The starting design is an antibody Fv, made of a heavy and a light variable domain, modelled against the competence protein ComFB from Eubacteriales.

Target: MNEADQLHVTNIMEEIVEAKLDIFLAQVDMCKCDMCRADVLAFALNKLPPKYVVSTSGDVFGRMQTTTTQMLAEITVALTSAVEMVKKRPRHALPEAGQAVQQ

Starting design: VH: EVKLVESGGGVVQPGGSRKLSCAASGFTFGDYPMAWVRQAPGKGPEWVTFINDGGDKKYYADTVTGRFTISRENAKNTLHLEMSSLRSEDTAMYYCTRLKPLLRFIVYMDVWGAGTTVTVSS VL: DIVLTQSPASLAVSLGQRATISCRASESVDLYGFSVLQWFQQKPGQPPRLLIHGASTLESGVPARFSGSGSGTDFSLNIHPVEEDDFAMYFCQQSLEPPLTFGGGTKLEIK

Backbone model:
């Protein structure tokens, strides 16, 4: 198997959620710095099941896959919950407590 | 500034051959899939061929399969289209286009060159 | 092959009014909840210009009077208010899978 034919297994949920994140954040009033954005992303991803897809290296087009209305709704709920959590307790907005908090 | 500049067009006889080139600048060429799209006079655009960023995955429209070959030289920021066995229906403006990845398996054509004309006439 | 059918083929609109252009795909162009459908504007002697990707995401530098909507197989481009600069050809395009296909086009004209 050469490099171009090597199979890869990838969790596409990370890409889907990140692609939707900035659109979602544009509709809410909260801090959108790199730290707050990353916290929202991580919190949302930790509430979502992974979605693995298979590709070969260098593939640009993949098989058409059905994404259920339920799955899209779960992403929206996870992002909403993540925003509420981070909005209440942004790390940079809390003096020392925000800096000292580890997940 | 992202730019694509096509060259190599002209008048050619039926059955003839022609090589088109596209010079890319203003971006990291090797990170982007590329395509050729043609437009016959008075017609809508027609996708011709596609090449991935590494140059190892190629797709061709049925109308050109076996006659056209796409290639790229990433070190020279250059895309090529070798056309052979040309027919009158290949007469068109040929555009070089960049595809921008949004996420895995989702790309879209975001940048176009001004085009170069190929006329197949006896 | 995913066939894109645009309607109408030609549309005459007065300045300041709304123009609506339809694109229907022969099969869904959605992947992971994203519609892999683009809208292009083309003026005579120029290459196509990308207006919208992903059915509804406006490209940088494109006026807010352009908007896109739809998912799956049914899509629309809206222009409101129509301005003189908007009289052109419009094409929808899918890039979900080869062959990459374009709609037949819609000519927007001054009424």
């Amino acid at each position: 198997m050469n490099e171009a034919d090597q199979l890869h297994v990838t969790n596409i949920m990370e890409e889907i959620v990140e692609a939707k994140l900035d659109i979602f954040l544009a509709q809410v009033d909260m801090c959108k710095c790199d730290m707050c954005r990353a916290d929202v992303l991580a919190f949302a991803l930790n509430k979502l099941p992974p979605k693995y897809v298979v590709s070969t290296s260098g593939d640009v087009f993949g098989r058409m896959q059905t994404t259920t209305t339920q799955m899209l709704a779960e992403i929206t709920v996870a992002l909403t919950s993540a925003v509420e959590m981070v909005k209440k307790r942004p790390r940079h907005a809390l003096p020392e407590a925000g800096q000292a908090v580890q997940q | 500034e992202v730019k694509l500049v096509e060259s190599g067009g002209g008048v050619v006889q039926p059955g003839g051959s022609r090589k088109l080139s596209c010079a890319a600048s203003g971006f990291t060429f090797g990170d982007y899939p590329m395509a050729w799209v043609r437009q016959a006079p008075g017609k809508g655009p027609e996708w011709v061929t596609f090449i991935n960023d590494g140059g190892d995955k190629k797709y061709y429209a049925d109308t050109v399969t076996g006659r056209f070959t796409i290639s790229r030289e990433n070190a020279k920021n250059t895309l090529h289209l070798e056309m052979s066995s040309l027919r009158s229906e290949d007469t068109a403006m040929y555009y070089c286009t960049r595809l921008k990845p949004l996420l895995r398996f989702i790309v879209y054509m975001d940048v176009w060159g001004a085009g170069t004309t190929v006329t197949v006439s006896s | 092959d995913i066939v894109l059918t645009q309607s109408p083929a030609s549309l005459a609109v007065s300045l300041g009014q709304r123009a609506t252009i339809s694109c229907r795909a022969s099969e869904s162009v959605d992947l992971y909840g994203f519609s892999v459908l683009q809208w292009f504007q083309q003026k005579p002697g120029q290459p196509p210009r990308l207006l919208i990707h992903g059915a509804s995401t406006l490209e940088s530098g494109v006026p807010a009077r352009f908007s896109g909507s739809g998912s799956g197989t049914d899509f629309s481009l809206n222009i409101h208010p129509v301005e003189e600069d908007d009289f052109a050809m419009y094409f929808c395009q899918q890039s979900l899978e080869p062959p990459l296909t374009f709609g037949g086009g819609t000519k927007l004209e001054i009424k």

All structures and binding outcomes here are computed predictions, not laboratory measurements. Residues are numbered sequentially along each chain, and the binder's are marked heavy or light.

The Fv sits across a target loop and a neighbouring helix. In the loop, target Phe61 is surrounded by heavy Phe50, Tyr59, Phe105 and Val107 and light Pro98 and Leu100, while heavy Lys57 forms a salt bridge with target Asp59. On the helix, heavy Arg104 pairs with target Glu15, and light Tyr32 and Phe34 cover target Ile12, Ile16, Ala19 and Lys20. This design is the first baseline, and a mutant replaces the baseline only by improving on it.

Is the heavy Phe105Ala mutant a better binder than the baseline?

Result: No, they are predicted to be on par. The CDR-H3 ring lies against target Ser55, Phe61 and Gly62, whereas alanine meets target Arg63. Heavy Lys57 loses its salt bridge, but heavy Tyr59 gains a hydrogen bond to target Asp59. Such rearrangements may offset the missing ring.

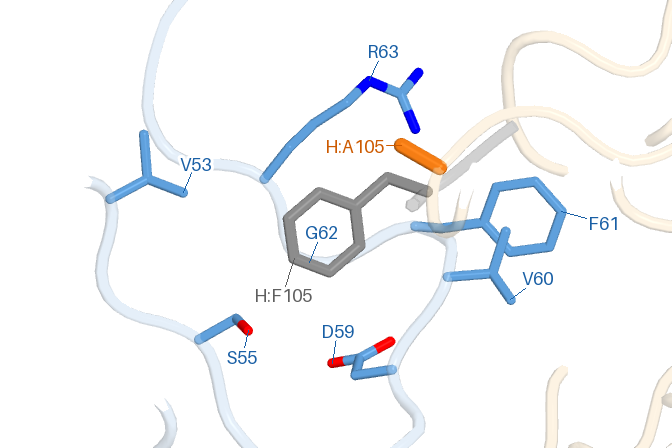
Heavy Phe105Ala, with the old side chain in gray, the new one in orange, and target residues including Ser55, Phe61 and Arg63 in blue. Each close-up shows one of several predicted models, with close polar atoms joined by dashes; the text counts only contacts that most of the models share.

Does light Tyr32Arg favour binding or disfavour it?

Result: It disfavours it, according to the model. This CDR-L1 tyrosine covers target Ile12 and Ile16, and its backbone hydrogen-bonds to target Thr67. The mutant cannot be placed reliably, but a charged side chain is plausibly a poor partner for two isoleucines.

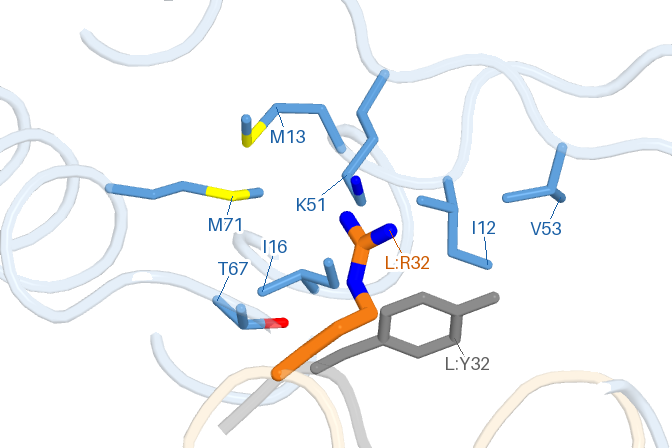
Light Tyr32Arg laid onto the baseline's pose, near target Ile12, Ile16 and Thr67.

Heavy Phe105Trp + light Leu31Gln: good idea or bad idea for binding?

Result: Neither, really. Predicted binding holds steady. Tryptophan trades the phenylalanine's contacts for target Ile12, Val53 and Arg63, and heavy Arg104 loses its backbone hydrogen bond to target Glu15. In CDR-L1, leucine rests on target Met64, which glutamine only grazes. Gains and losses may cancel.

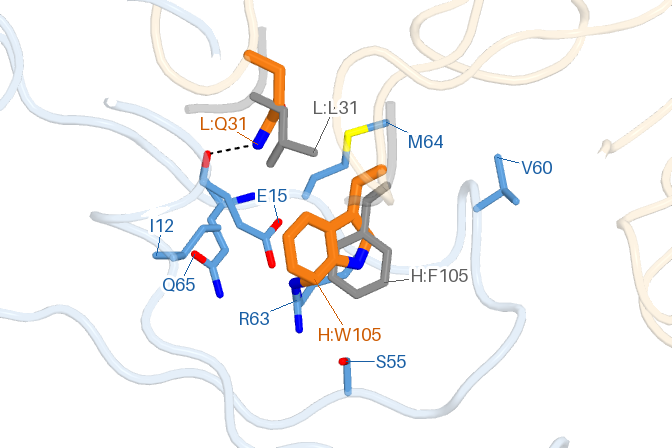
Heavy Phe105Trp + light Leu31Gln, with target Ile12, Arg63, Met64 and Gln65.

Does heavy Pro33Val + light Pro98Arg make a better binder than the baseline?

Result: No, it is predicted to be a poorer one. Heavy Pro33 only brushes target Val60, while light Pro98 in CDR-L3 lies against target Phe61. Putting a long, charged residue beside that ring is a likely cost, but the mutant's pose is uncertain and neither substitution is tested alone.

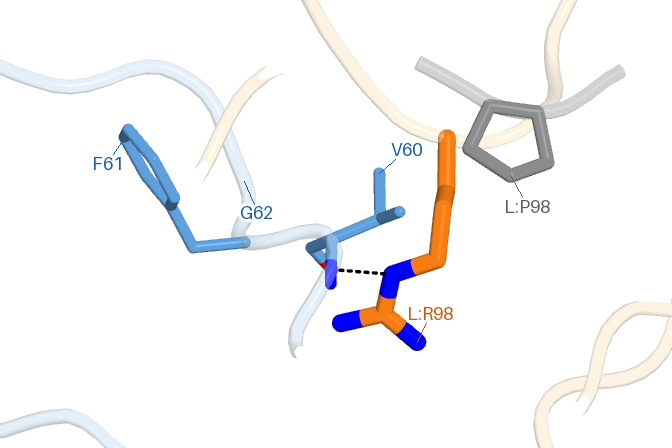
Light Pro98Arg, with target Val60, Phe61 and Gly62.

Is binding favoured or disfavoured by heavy Asn52Gly + light Leu31Ile + light Tyr32Leu + light Leu100Arg?

Result: Disfavoured, in the prediction. In the baseline, heavy Asn52 hydrogen-bonds to the backbone of target Gly58, and the three light residues touch target Met64, the Ile12 and Ile16 pair, and Phe61, respectively. Both the loop and helix sites are altered, and no dependable pose emerges, so the loss cannot be assigned to one substitution.

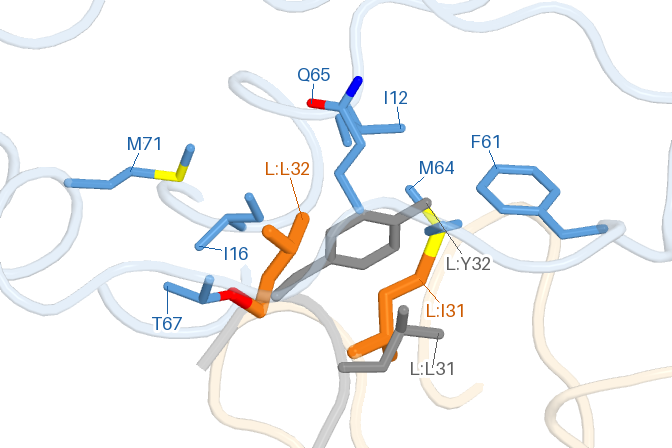
Light Tyr32Leu + light Leu31Ile, with target Ile12, Ile16 and Met64.

Is heavy Arg104Gly a good or a bad idea for binding?

Result: A bad idea; predicted binding drops. The arginine touches target Thr10 and Ile12 and holds target Glu15 through a salt bridge and a backbone hydrogen bond. The mutant's placement is unresolved, but glycine removes the side chain and may also make CDR-H3 too flexible.

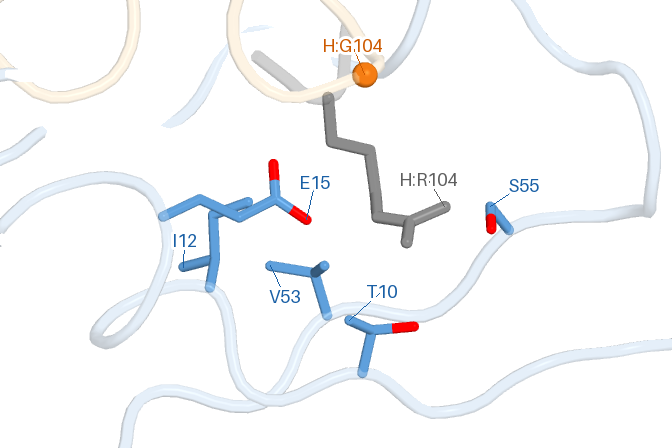
Heavy Arg104Gly laid onto the baseline's pose, near target Thr10, Ile12 and Glu15.

Is the heavy Arg104Thr + light Leu31Asn mutant a better binder than the baseline?

Result: Yes, it is predicted to be better, and it becomes the baseline. Threonine gives up the salt bridge to target Glu15 but keeps the backbone hydrogen bond and adds one from its hydroxyl. Asparagine replaces leucine's nonpolar contact with hydrogen bonds to the backbone of target Gly62 and Met64, and lies against target Arg63. That arginine also gains a salt bridge with light Glu27 and a hydrogen bond with the backbone of light Ser28. Short polar side chains seem to suit these sites, though the credit cannot be divided between them.

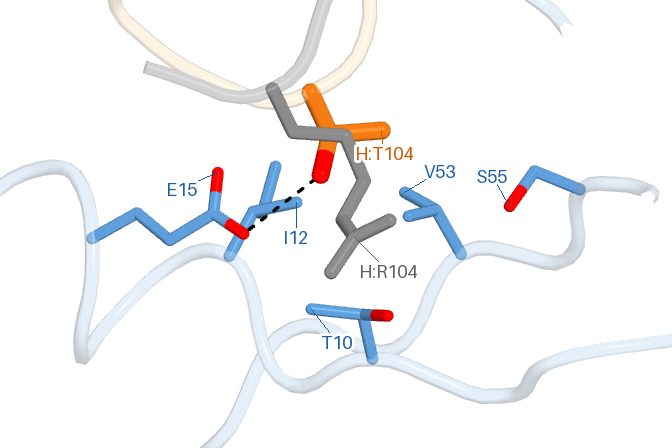
Heavy Arg104Thr, with target Thr10, Ile12 and Glu15.

Does heavy Leu103Ile + heavy Phe105Leu + light Ser28Leu + light Gly33Pro favour binding or disfavour it?

Result: It strongly disfavours predicted binding. In the baseline, heavy Leu103 meets target Glu15 and Ile16, heavy Phe105 lies along the target loop, light Ser28 bonds to target Arg63, and light Gly33 skims target Thr68 and Leu72. Proline in place of glycine could distort CDR-L1, but without a trustworthy pose this remains conjecture.

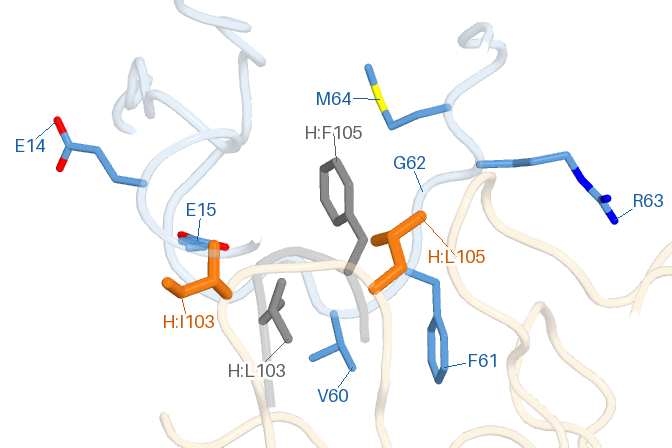
Heavy Phe105Leu + heavy Leu103Ile laid onto the baseline's pose, near target Glu15, Phe61 and Met64.

Heavy Leu103Ile alone: good idea or bad idea?

Result: A good idea; predicted affinity rises, and the substitution is carried forward. Isoleucine keeps the contacts with target Glu15 and Ile16 and adds target Ile12, so branching nearer the backbone may fit this helix face better. Heavy Phe105 also reaches target Val53, and the backbone of light Gly33 hydrogen-bonds to target Lys20. The previous mutant's loss therefore probably comes from its other substitutions or from the combination.

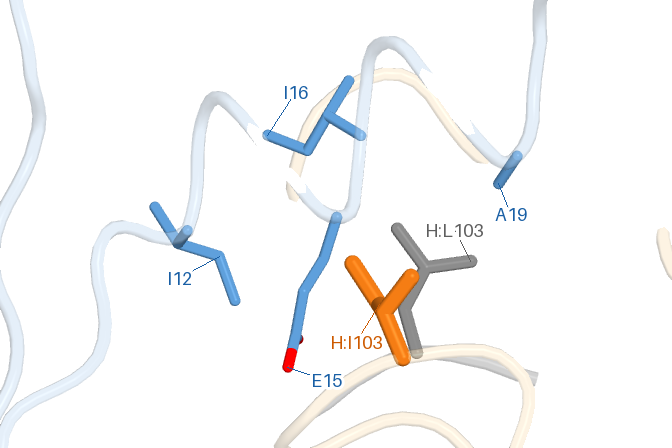
Heavy Leu103Ile, with target Ile12, Glu15, Ile16 and Ala19.

Does the heavy Pro101Arg mutant bind better than the baseline?

Result: No, the model puts them on par, so the baseline stays. This CDR-H3 proline has no consistent target contact, whereas arginine hydrogen-bonds to the backbone of target Asp59. Losses elsewhere may balance that gain: heavy Asn52 no longer packs against target Gly58, and light Ser28 releases target Arg63.

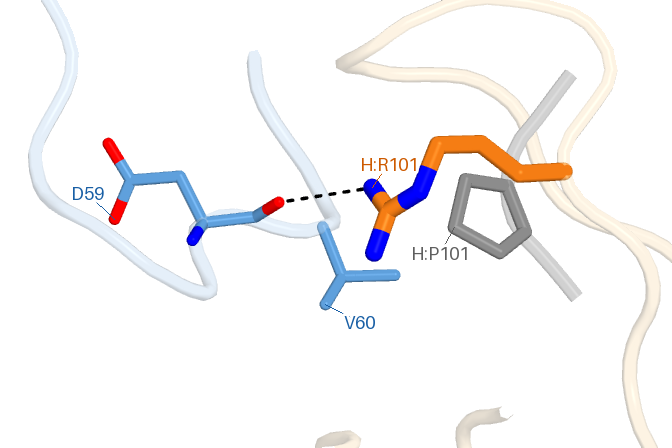
Heavy Pro101Arg, with target Asp59 and Val60.

Does heavy Asp53Glu + heavy Asp56Ser + heavy Pro101Arg + light Thr57Val favour binding or disfavour it?

Result: It favours predicted binding, and all four substitutions enter the baseline. Arginine again bonds to the backbone of target Asp59 and now rests on target Gly58. In CDR-L2, valine makes a nonpolar contact with target Ile23, which threonine hardly reaches. The two CDR-H2 positions stay at the fringe, near target Gly58 and Ala4. Heavy Phe105 exchanges packing against target Phe61 for a hydrogen bond between their backbones, and light Glu27 loses its salt bridge. Since the arginine alone changes little, the gain seems to need at least one of its companions.

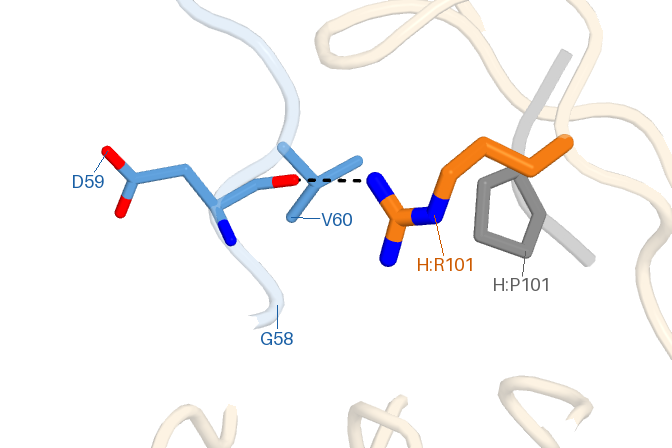
Heavy Pro101Arg, with target Gly58, Asp59 and Val60.

Light Asn31His + light Tyr32His + light Glu97Arg + light Leu100Lys: good idea or bad idea for binding?

Result: A bad idea; predicted binding drops sharply. In the baseline, light Asn31 bonds to the target loop's backbone, light Tyr32 spans helix and loop, light Glu97 forms a salt bridge with target Arg63, and light Leu100 touches target Phe61. The model finds no convincing placement for the mutant. Repulsion of target Arg63 and a charge beside target Phe61 are plausible costs, though neither is isolated.

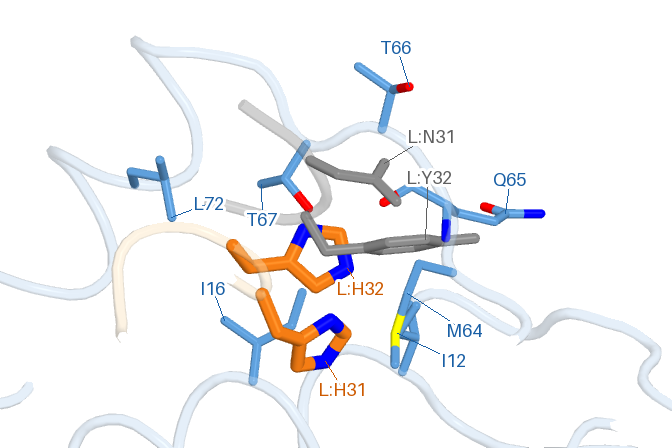
Light Tyr32His + light Asn31His, with target Ile12, Ile16 and Met64.

Is the light Ala55Gly mutant a better binder than the baseline?

Result: No, they are computed to be on par, and alanine stays. Neither residue at this CDR-L2 position keeps contact with the target, which may be why the methyl group matters little. Light Glu27 regains its salt bridge with target Arg63, with no evident benefit.

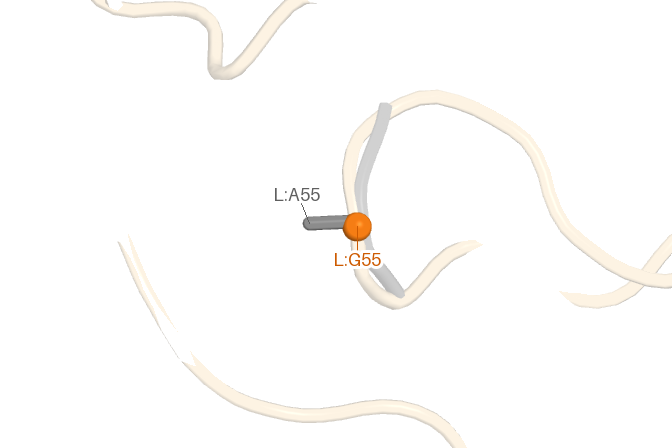
Light Ala55Gly, with no target residue close enough to be drawn.

Does light Pro98Phe favour binding or disfavour it?

Result: It strongly disfavours it in the model. Proline touches target Phe61, and phenylalanine reaches target Val60 as well. However, heavy Phe50 and Tyr59 both lose target Phe61, and heavy Asn52 loses its hydrogen bond to target Gly58. The bulky ring appears to win its own contact by disrupting the heavy chain's hold on the loop.

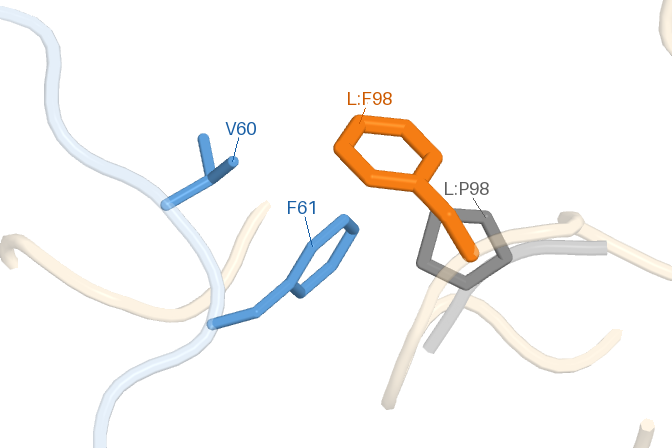
Light Pro98Phe, with target Val60 and Phe61.

Is heavy Ser56Leu a good or a bad idea for binding?

Result: Neither; predicted binding holds steady, and serine stays. Serine lightly brushes target Ala4 and Ser57, while leucine settles against that alanine. Nothing else shifts, and this peripheral contact seems too small to matter.

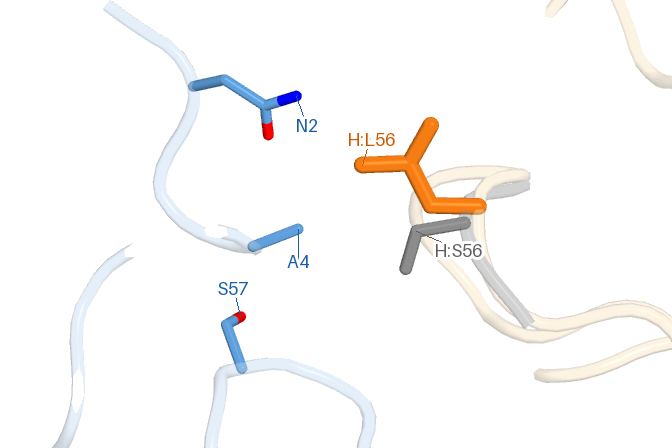
Heavy Ser56Leu, with target Asn2, Ala4 and Ser57.

Does heavy Asn52Asp make a better binder than the baseline?

Result: Yes, it is predicted to be better, and the substitution is kept. Asparagine's hydrogen bond to the backbone of target Gly58 gives way to simple packing there. Heavy Lys57 gains contact with the same glycine and a hydrogen bond to the backbone of target Ser57. The new negative charge may help position the lysine, although the contacts do not establish this.

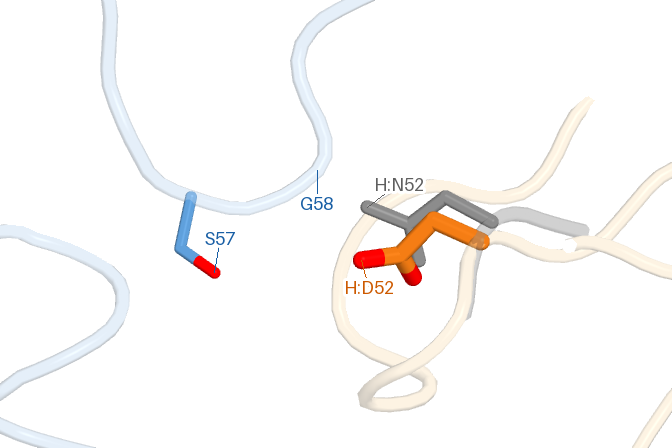
Heavy Asn52Asp, with target Ser57 and Gly58.

This mutant is the best design overall, with a confidently modelled interface and far better predicted binding than the start. It carries heavy Asn52Asp + Asp53Glu + Asp56Ser + Pro101Arg + Leu103Ile + Arg104Thr and light Leu31Asn + Thr57Val.

Final design: VH: EVKLVESGGGVVQPGGSRKLSCAASGFTFGDYPMAWVRQAPGKGPEWVTFIDEGGSKKYYADTVTGRFTISRENAKNTLHLEMSSLRSEDTAMYYCTRLKRLITFIVYMDVWGAGTTVTVSS VL: DIVLTQSPASLAVSLGQRATISCRASESVDNYGFSVLQWFQQKPGQPPRLLIHGASVLESGVPARFSGSGSGTDFSLNIHPVEEDDFAMYFCQQSLEPPLTFGGGTKLEIK

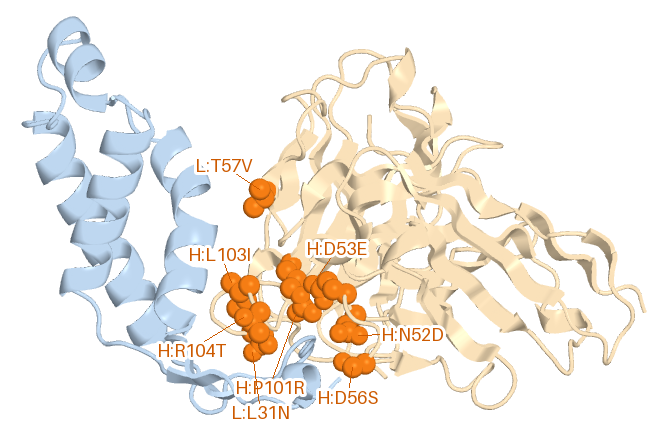
The whole final complex, with the target in pale blue, the binder in pale orange, and side chains that differ from the start as orange spheres.

The predictions favour a binder that holds both the target's loop and its helix. Around target Val60 and Phe61, they favour a snug nonpolar lining: aromatic heavy Phe50 and Tyr59, aliphatic heavy Val107 and light Leu100, and compact light Pro98. The rest of the loop suits polar partners. Light Asn31 and heavy Arg101 bond to its backbone, heavy Lys57 and light Glu97 complement target Asp59 and Arg63, and aspartate is preferred to asparagine at heavy position 52.

Along the helix, the predictions favour hydrophobic cover from heavy Ile103 and light Tyr32, Phe34 and Val57, with a hydrogen-bonding side chain such as threonine at heavy position 104 for target Glu15. Heavy position 105 tolerates alanine in the starting design despite the ring's contacts, and heavy position 56 and light position 55 also show some latitude.

The modelled losses argue most directly against bulk at light position 98, arginine at light position 32 and glycine at heavy position 104. Positive charges at light positions 97, 98 and 100 and proline at light position 33 also look best avoided, though that evidence comes only from combined substitutions.